Target, an eL8/eL30/eS12/Gadd45 domain-containing ribosomal protein from Veillonella, possibly just one domain: MEIEVLTSAKKTIGAKQTSKAIMRGEVQMVFVANNSDDRVVLPILELCEKHAVPVNQEHSMEELGKAGKIKVKAAAIGVLR

Starting antibody Fv, numbered sequentially along each chain: VH: QVQLLESGGGLVQPGRSLRLSCAASGFTISVYGMHWVRQPPGKGLEWVSGSSADGSDTVYADSVKGRFTISRDSAKNSLHLQMNSLRVEDTALYYCAKDFLGAVGDDDFGAPFEIWGQGTMVTVSS VL: AIRMTQSPSSLSASVGDRVTITCRASQSIDDELNWYQQKPGKAPNLLIYAASTLESGVPSRFSGSGSGTDFTLTISSLQPEDFATYYCQQSDGKPVTFGGGTKVEIK

In silico complex, binder last:
Amino acid sequence: MEIEVLTSAKKTIGAKQTSKAIMRGEVQMVFVANNSDDRVVLPILELCEKHAVPVNQEHSMEELGKAGKIKVKAAAIGVLR
Amino acid sequence: QVQLLESGGGLVQPGRSLRLSCAASGFTISVYGMHWVRQPPGKGLEWVSGSSADGSDTVYADSVKGRFTISRDSAKNSLHLQMNSLRVEDTALYYCAKDFLGAVGDDDFGAPFEIWGQGTMVTVSS
Amino acid sequence: AIRMTQSPSSLSASVGDRVTITCRASQSIDDELNWYQQKPGKAPNLLIYAASTLESGVPSRFSGSGSGTDFTLTISSLQPEDFATYYCQQSDGKPVTFGGGTKVEIK
Repeated sequence: MEIEVLTSAKKTIGAKQTSKAIMRGEVQMVFVANNSDDRVVLPILELCEKHAVPVNQEHSMEELGKAGKIKVKAAAIGVLR
Repeated sequence: QVQLLESGGGLVQPGRSLRLSCAASGFTISVYGMHWVRQPPGKGLEWVSGSSADGSDTVYADSVKGRFTISRDSAKNSLHLQMNSLRVEDTALYYCAKDFLGAVGDDDFGAPFEIWGQGTMVTVSS
Repeated sequence: AIRMTQSPSSLSASVGDRVTITCRASQSIDDELNWYQQKPGKAPNLLIYAASTLESGVPSRFSGSGSGTDFTLTISSLQPEDFATYYCQQSDGKPVTFGGGTKVEIK
């Protein structure tokens, strides 16, 4: 899934919202920033593995923030079903 | 092979102190919320204290506030509970637990407790 | 603190029975309700989180439901290995709180 889908997709913004949505089984894919702090990224990656959620880690926090149309950088974005 | 191993329990008189330790292996505690949960013999579970991943937010049950201090040692990959002014009602098996959530801000713990240790027994009696 | 009221405190049932345990929160916790199973002499194990999501390795006879203040754990067909005490736990607010537990005994 390419980053361009984030413009129009239903999505979660940020690590906490994304993590909770994964726990609910609501997420089809996660974008994780490639330049975020390991303390933010590693729990999300574990949770994605636990729930068999595909991960794209090709983009920076700035790129994800821009694609998600938010004013701030984002460490993670979850694409909702 | 994720594990939590508690230690430091024992028999102590009221008013004394104990320091509990919880050694983590298979994961880095600095990226997860960590908790102490106790269970008096034959009774239910009671949450004691929790610490956010970066240690910046700590919360205590009212029954232990001012007497117990939760802390982390990132270098040893361990969680600790300093228990001062112990009372008979503090007698319990003390569990260490890891939650799902990582460092996502000041209020980033309170997720499910994914991994538990075996517990260390604290007995407070005269 | 958010009070969790769990009922019943104990029950006896036969193998194959449908068992229902309830948990009520003193204020809305949305779906931030978790269930644990504890067998005698063992640490608790996570069973269900986010009200209804099964933890890995948990048999499909276990299910959770509810949102807001009222939550239910159901065992659709009780097995001998399900003899345990079950705890609910809210993870919405600080401090974290547990229900009083439900001891399930096999007749």

The target site is mostly helical, with nonpolar M23, P43 and L47 among charged residues such as K16, K20, R24, R39, E46 and K50. Every structure and outcome here is a model's prediction, not an experimental result. Each trial modifies the reference, the best design so far.

Problem 1. Characterise the effect of heavy-chain A103G and V104I on binding.

Solution. Favourable: predicted binding improves, and this becomes the reference. In CDR-H3, A103 rested against target R39, whereas G103 forms a backbone-to-backbone hydrogen bond with it. Position 104 moves from target A15 and K16 to D37. Glycine's flexibility may let the loop resettle, though neither swap is tested alone.

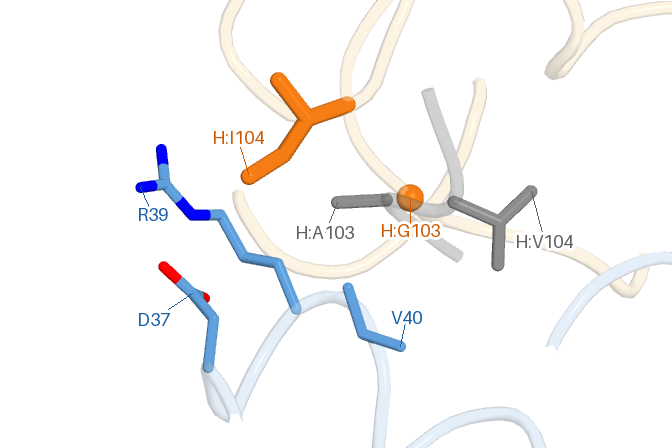
Heavy-chain A103G and V104I near target D37, R39 and V40, with the old binder overlaid on the new pose (old side chains gray, new orange, target blue). Each close-up shows one of several predicted models, with close polar atoms joined by dashes; a bond that most other predictions lack is treated as absent in the text.

Problem 2. How should heavy-chain Y32W rank against the reference?

Solution. Below it, by prediction. In CDR-H1, tyrosine lies against target P43 and hydrogen-bonds to E46. Tryptophan touches both but loses the bond, suggesting that the hydroxyl matters. Heavy-chain F100 also loses target M23 and L47, and heavy-chain D107 its backbone hydrogen bond to target K16.

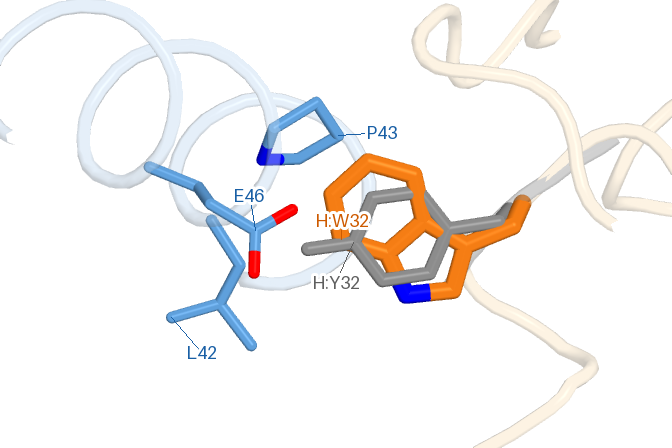
Heavy-chain Y32W beside target L42, P43 and E46.

Problem 3. What would you expect from heavy-chain L101T with light-chain Y49I?

Solution. Expect much weaker binding, with no dependable pose. L101, in CDR-H3, only grazed the target, but framework Y49 lay against target M23, K50 and H51 and hydrogen-bonded to H51. Isoleucine has neither ring nor hydroxyl, a plausible cause, although L101T may contribute.

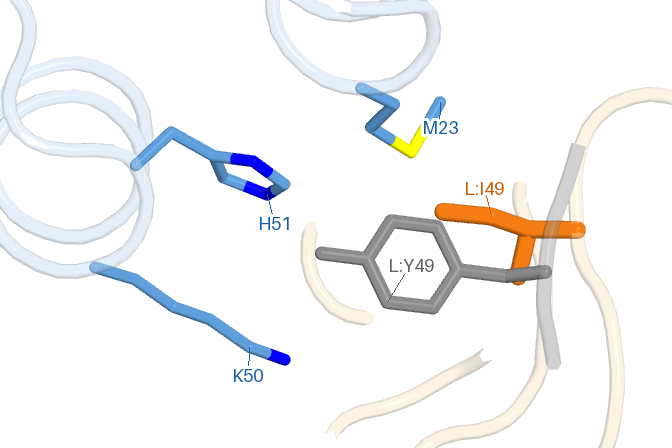
Light-chain Y49I beside target M23, K50 and H51.

Problem 4. Characterise the effect of heavy-chain G102D with light-chain Y49R.

Solution. Strongly unfavourable in the model, which cannot place the binder reliably. G102, in CDR-H3, skimmed target R39 and P43, where aspartate may not fit. Arginine at 49 would replace the aromatic contact with a positive charge near target K50. Either could be responsible.

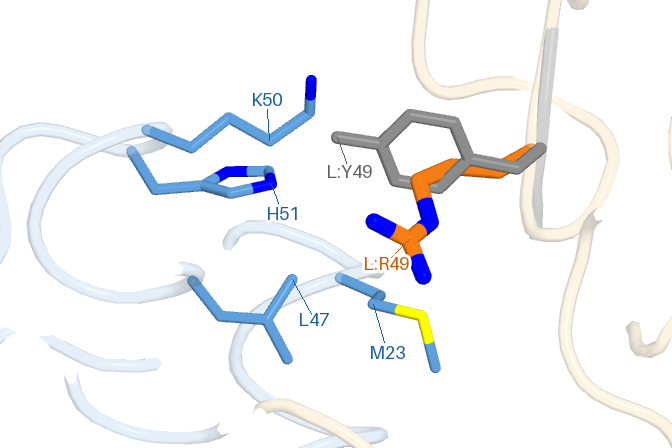
Light-chain Y49R overlaid on the earlier pose, near target M23, K50 and H51.

Problem 5. Where should heavy-chain V31I with G102I rank?

Solution. Far below the reference in predicted binding, with the pose uncertain. V31, in CDR-H1, nestled against target R39, L42 and P43, and G102 lay close to the same stretch. Both swaps add bulk, which may crowd this helix.

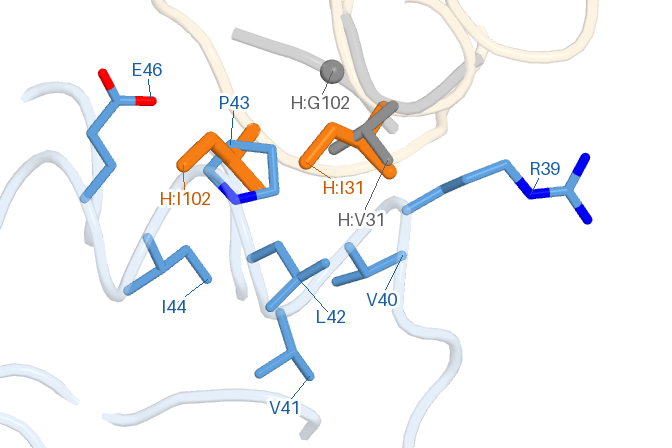
Heavy-chain V31I and G102I overlaid on the earlier pose, near target R39, L42 and P43.

Problem 6. What would you expect from heavy-chain L101M with light-chain Y49R?

Solution. Expect much weaker binding; no convincing complex emerges. Methionine preserves the nonpolar character of L101, which brushed target M23 and L47. Suspicion falls more on losing Y49 and its bond to target H51, though that swap is not isolated.

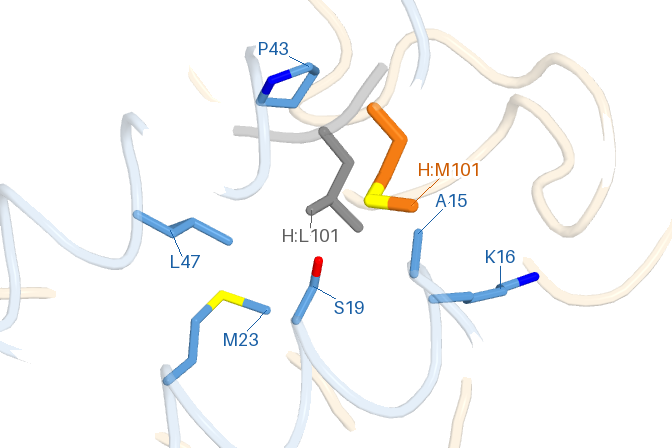
Heavy-chain L101M near target S19, M23, P43 and L47.

Problem 7. Characterise the effect of light-chain D31Y and T53P.

Solution. Strongly unfavourable: predicted binding suffers and the pose is unresolved. D31, in CDR-L1, formed a salt bridge with target R24, and T53, in CDR-L2, hydrogen-bonded to the backbone of target M23. The new side chains can reproduce neither bond, and proline may also distort its loop.

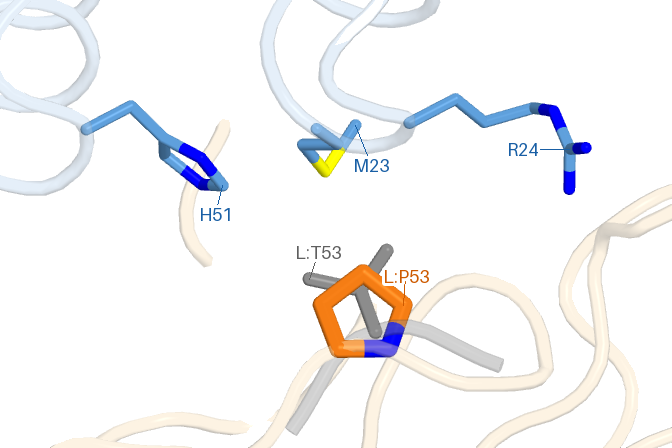
Light-chain T53P near target M23, R24 and H51.

Problem 8. How should heavy-chain V31E with light-chain S56E rank?

Solution. Far below the reference, the model finding no trustworthy pose. S56, in CDR-L2, only brushed target K50, while V31 touched target R39, L42 and P43. Glutamates might seem suited to the nearby positive charges, but giving up valine's compact nonpolar contact may cost more.

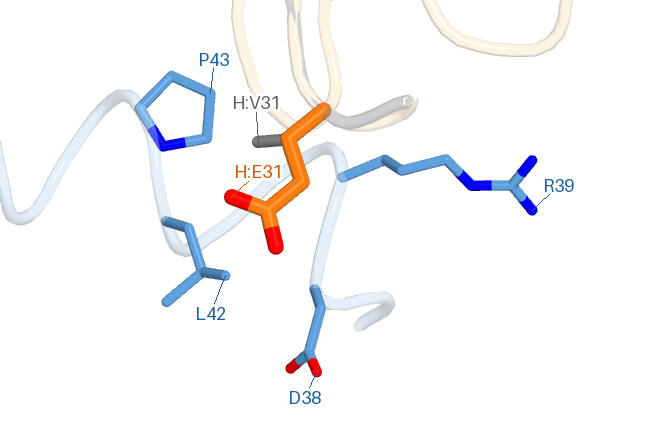
Heavy-chain V31E overlaid on the earlier pose, near target D38, R39, L42 and P43.

Problem 9. What would you expect from heavy-chain S30D with light-chain A50R?

Solution. Expect much weaker binding, without a reliable pose. S30, in CDR-H1, scarcely reached target R39. A50, in CDR-L2, sat against target M23 and R24, where a long, positive arginine could both crowd and repel. That is the likelier cause, but it is unproven.

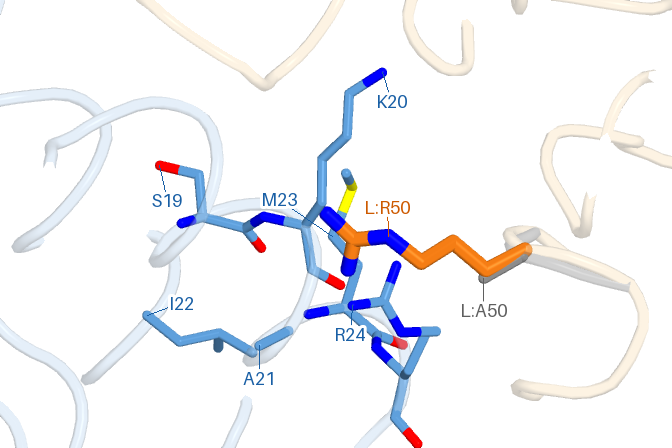
Light-chain A50R overlaid on the earlier pose, near target K20, M23 and R24.

Problem 10. Characterise the effect of heavy-chain F100Y and G103E.

Solution. Strongly unfavourable by prediction, with the binder's placement in doubt. F100, in CDR-H3, contacted target M23, L47 and K50, a largely nonpolar surface that may not welcome a hydroxyl. Glutamate could also disturb the backbone bond between G103 and target R39.

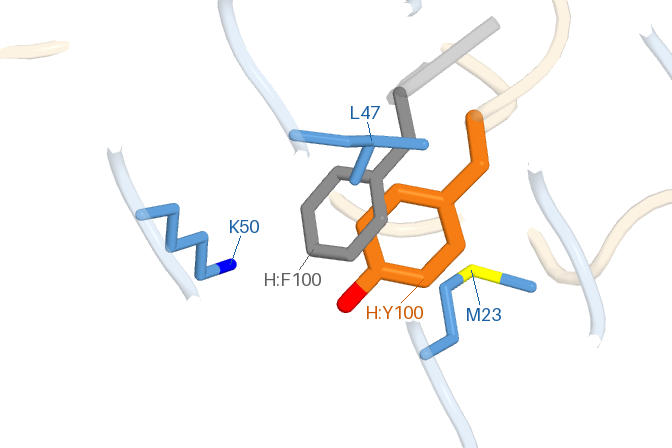
Heavy-chain F100Y beside target M23, L47 and K50.

Problem 11. How should light-chain T53L rank?

Solution. Below the reference in predicted binding. Leucine reaches target R24 but gives up threonine's hydrogen bond to the M23 backbone. Also lost are the hydrogen bonds from heavy-chain G103 to target R39 and light-chain Y49 to target H51, and light-chain E32's packing against target K20. The small polar side chain seems to help seat the wider interface.

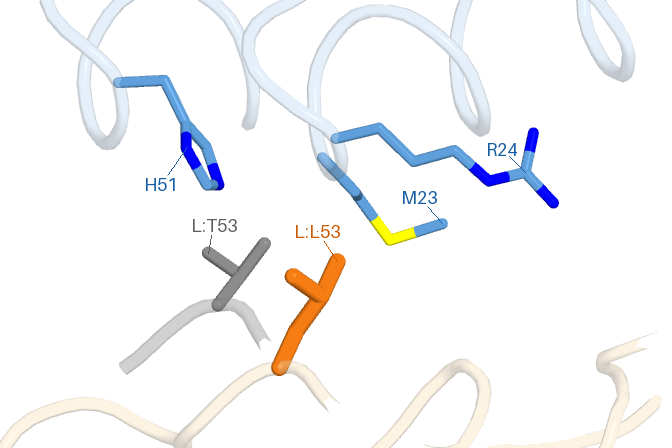
Light-chain T53L near target M23, R24 and H51.

Problem 12. What would you expect from heavy-chain F100M?

Solution. Expect stronger binding, probably; this becomes the reference. Methionine keeps phenylalanine's contacts with target M23 and L47 but releases K50, which gains a salt bridge with heavy-chain E114. A slimmer, flexible side chain may cover the nonpolar patch while leaving the lysine room to pair.

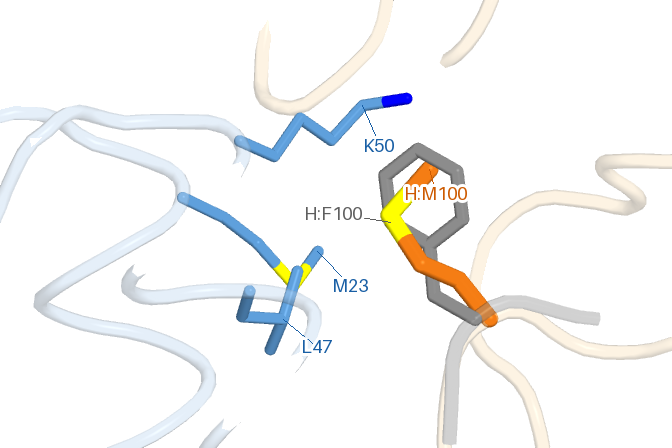
Heavy-chain F100M beside target M23, L47 and K50.

Problem 13. Characterise the effect of heavy-chain Y32W and L101E.

Solution. Strongly unfavourable: predicted binding suffers and no pose is credible. Y32W alone already lost the hydrogen bond to target E46. L101E would additionally put a charge near target M23 and L47, perhaps deepening the loss.

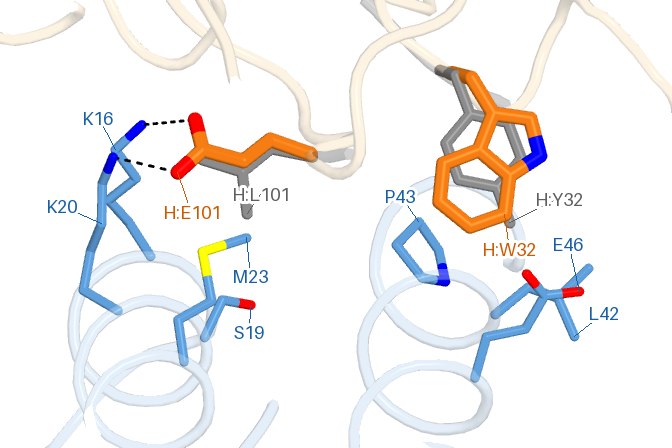
Heavy-chain Y32W and L101E near target K20, M23, P43 and E46.

Problem 14. Where should heavy-chain V31N with L101H rank?

Solution. Far below the reference, with no settled pose predicted. V31 lay against target R39 and P43, while L101 lightly touched target S19, K20, M23 and L47. Both replacements are more polar, which may suit these surfaces poorly; their effects cannot be separated.

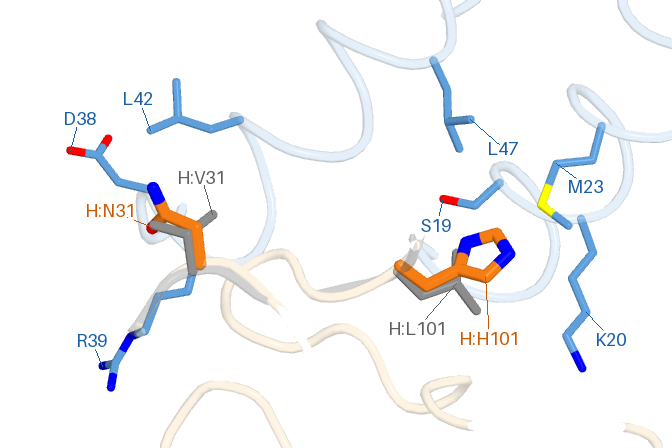
Heavy-chain V31N and L101H overlaid on the earlier pose, near target M23, R39, L42 and L47.

Problem 15. What would you expect from heavy-chain D57S with light-chain D31L?

Solution. Expect stronger binding, probably, and this pair is carried forward. Position 57, in CDR-H2, has no stable target contact before or after. L31 stays against target R24 without aspartate's salt bridge, and light-chain E32 loses its bridge to target K20. Leucine may suit arginine's nonpolar stem, but the contacts do not clearly explain the gain or assign it to either swap.

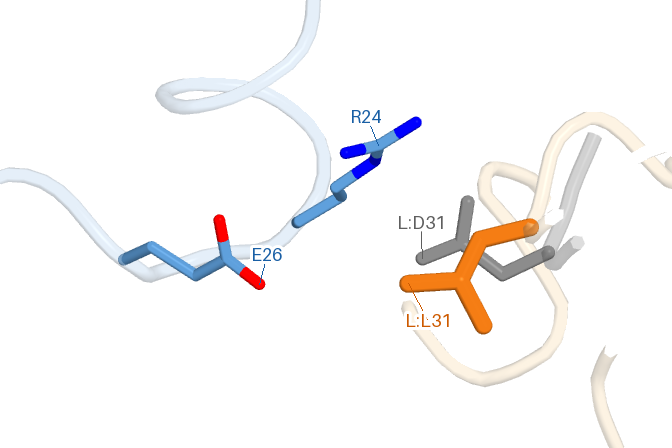
Light-chain D31L near target R24 and E26.

Problem 16. Characterise the effect of heavy-chain G103L and I104S.

Solution. Neutral: predicted binding is about the same, so the reference stays. G103, by now only grazing target R39, becomes a leucine touching target A15 and K16. Serine abandons I104's contacts with target D37, R39 and V40. Light-chain E32 regains its bridge to target K20, and heavy-chain E114 no longer sits near the like-charged target E46. Gains and losses apparently cancel.

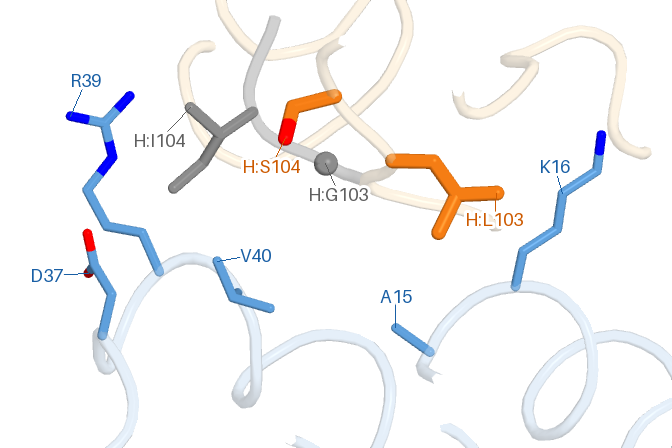
Heavy-chain G103L and I104S near target A15, K16, D37, R39 and V40.

Problem 17. How should heavy-chain G103E with light-chain Y49R rank?

Solution. Far below the reference; the model cannot dock it with confidence. Y49R again removes the ring from target M23, K50 and H51. Position 103, near target R39, accepted leucine in the previous trial, so any harm from glutamate probably reflects more than size.

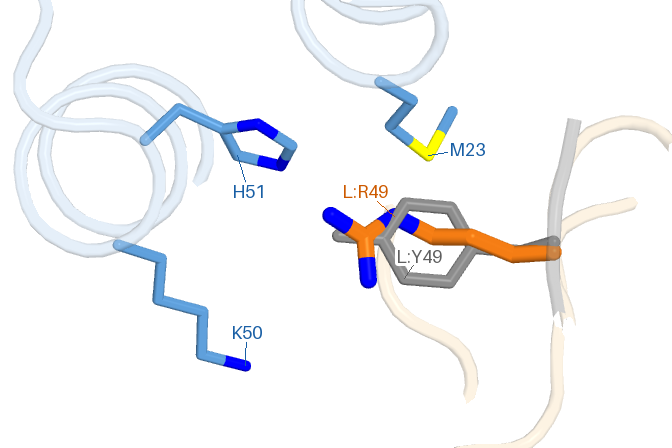
Light-chain Y49R beside target M23, K50 and H51.

Problem 18. What would you expect from heavy-chain Y32D with light-chain L31T?

Solution. Expect much weaker binding. D32 trades tyrosine's contact with target P43 and hydrogen bond to E46 for a likely repulsion from E46. T31 hardly reaches target R24, where leucine rested, and light-chain E32 switches its salt bridge from R24 to K20. Both swaps plausibly contribute.

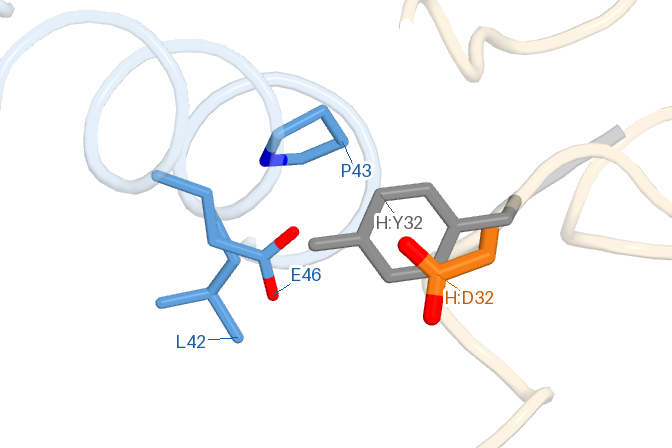
Heavy-chain Y32D beside target L42, P43 and E46.

The best design comes from trial 15. It carries heavy-chain D57S, F100M, A103G and V104I with light-chain D31L, has a confidently modelled interface, and ranks far above the start in predicted binding.

Final sequence: VH: QVQLLESGGGLVQPGRSLRLSCAASGFTISVYGMHWVRQPPGKGLEWVSGSSADGSSTVYADSVKGRFTISRDSAKNSLHLQMNSLRVEDTALYYCAKDMLGGIGDDDFGAPFEIWGQGTMVTVSS VL: AIRMTQSPSSLSASVGDRVTITCRASQSIDLELNWYQQKPGKAPNLLIYAASTLESGVPSRFSGSGSGTDFTLTISSLQPEDFATYYCQQSDGKPVTFGGGTKVEIK

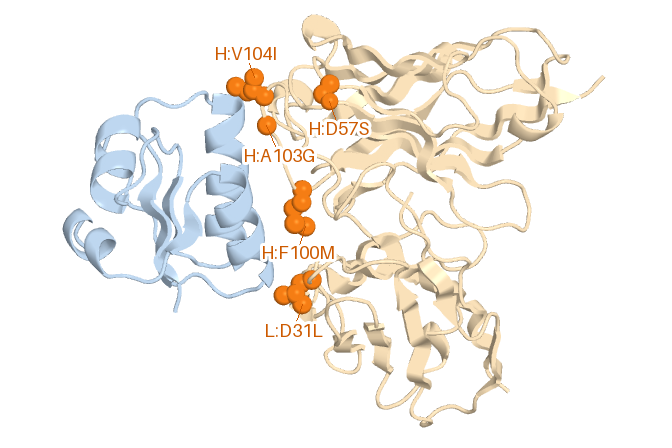
The final complex, with the target pale blue, the binder pale orange and side chains that differ from the start as orange spheres.

The predictions favour nonpolar cover around target M23 and L47. Heavy-chain M100 touches both and does better than phenylalanine, while heavy-chain L101 and P112 and a small light-chain A50 adjoin M23. Compact heavy-chain V31 lies on target R39, L42 and P43, and light-chain L31 on target R24. Heavy-chain I104 covers target D37, R39 and V40, though a leucine at 103 may compensate for its loss.

They also favour hydroxyl-bearing side chains at heavy-chain Y32, for target E46; light-chain Y49, for target H51; and light-chain T53, for the target M23 backbone. Acidic residues meet the target's positive charges: heavy-chain D108 pairs with K16, light-chain E32 with R24, and heavy-chain E114 and light-chain E55 with K50. Not every salt bridge is needed, as light-chain D31L shows.

The predictions argue against tryptophan at heavy-chain 32 and leucine at light-chain 53. On less certain evidence from paired swaps, they also discourage replacing light-chain Y49, putting arginine at light-chain 50, adding bulk at heavy-chain 102, making heavy-chain 31 or 101 polar, and placing an acid at heavy-chain 32 or 103.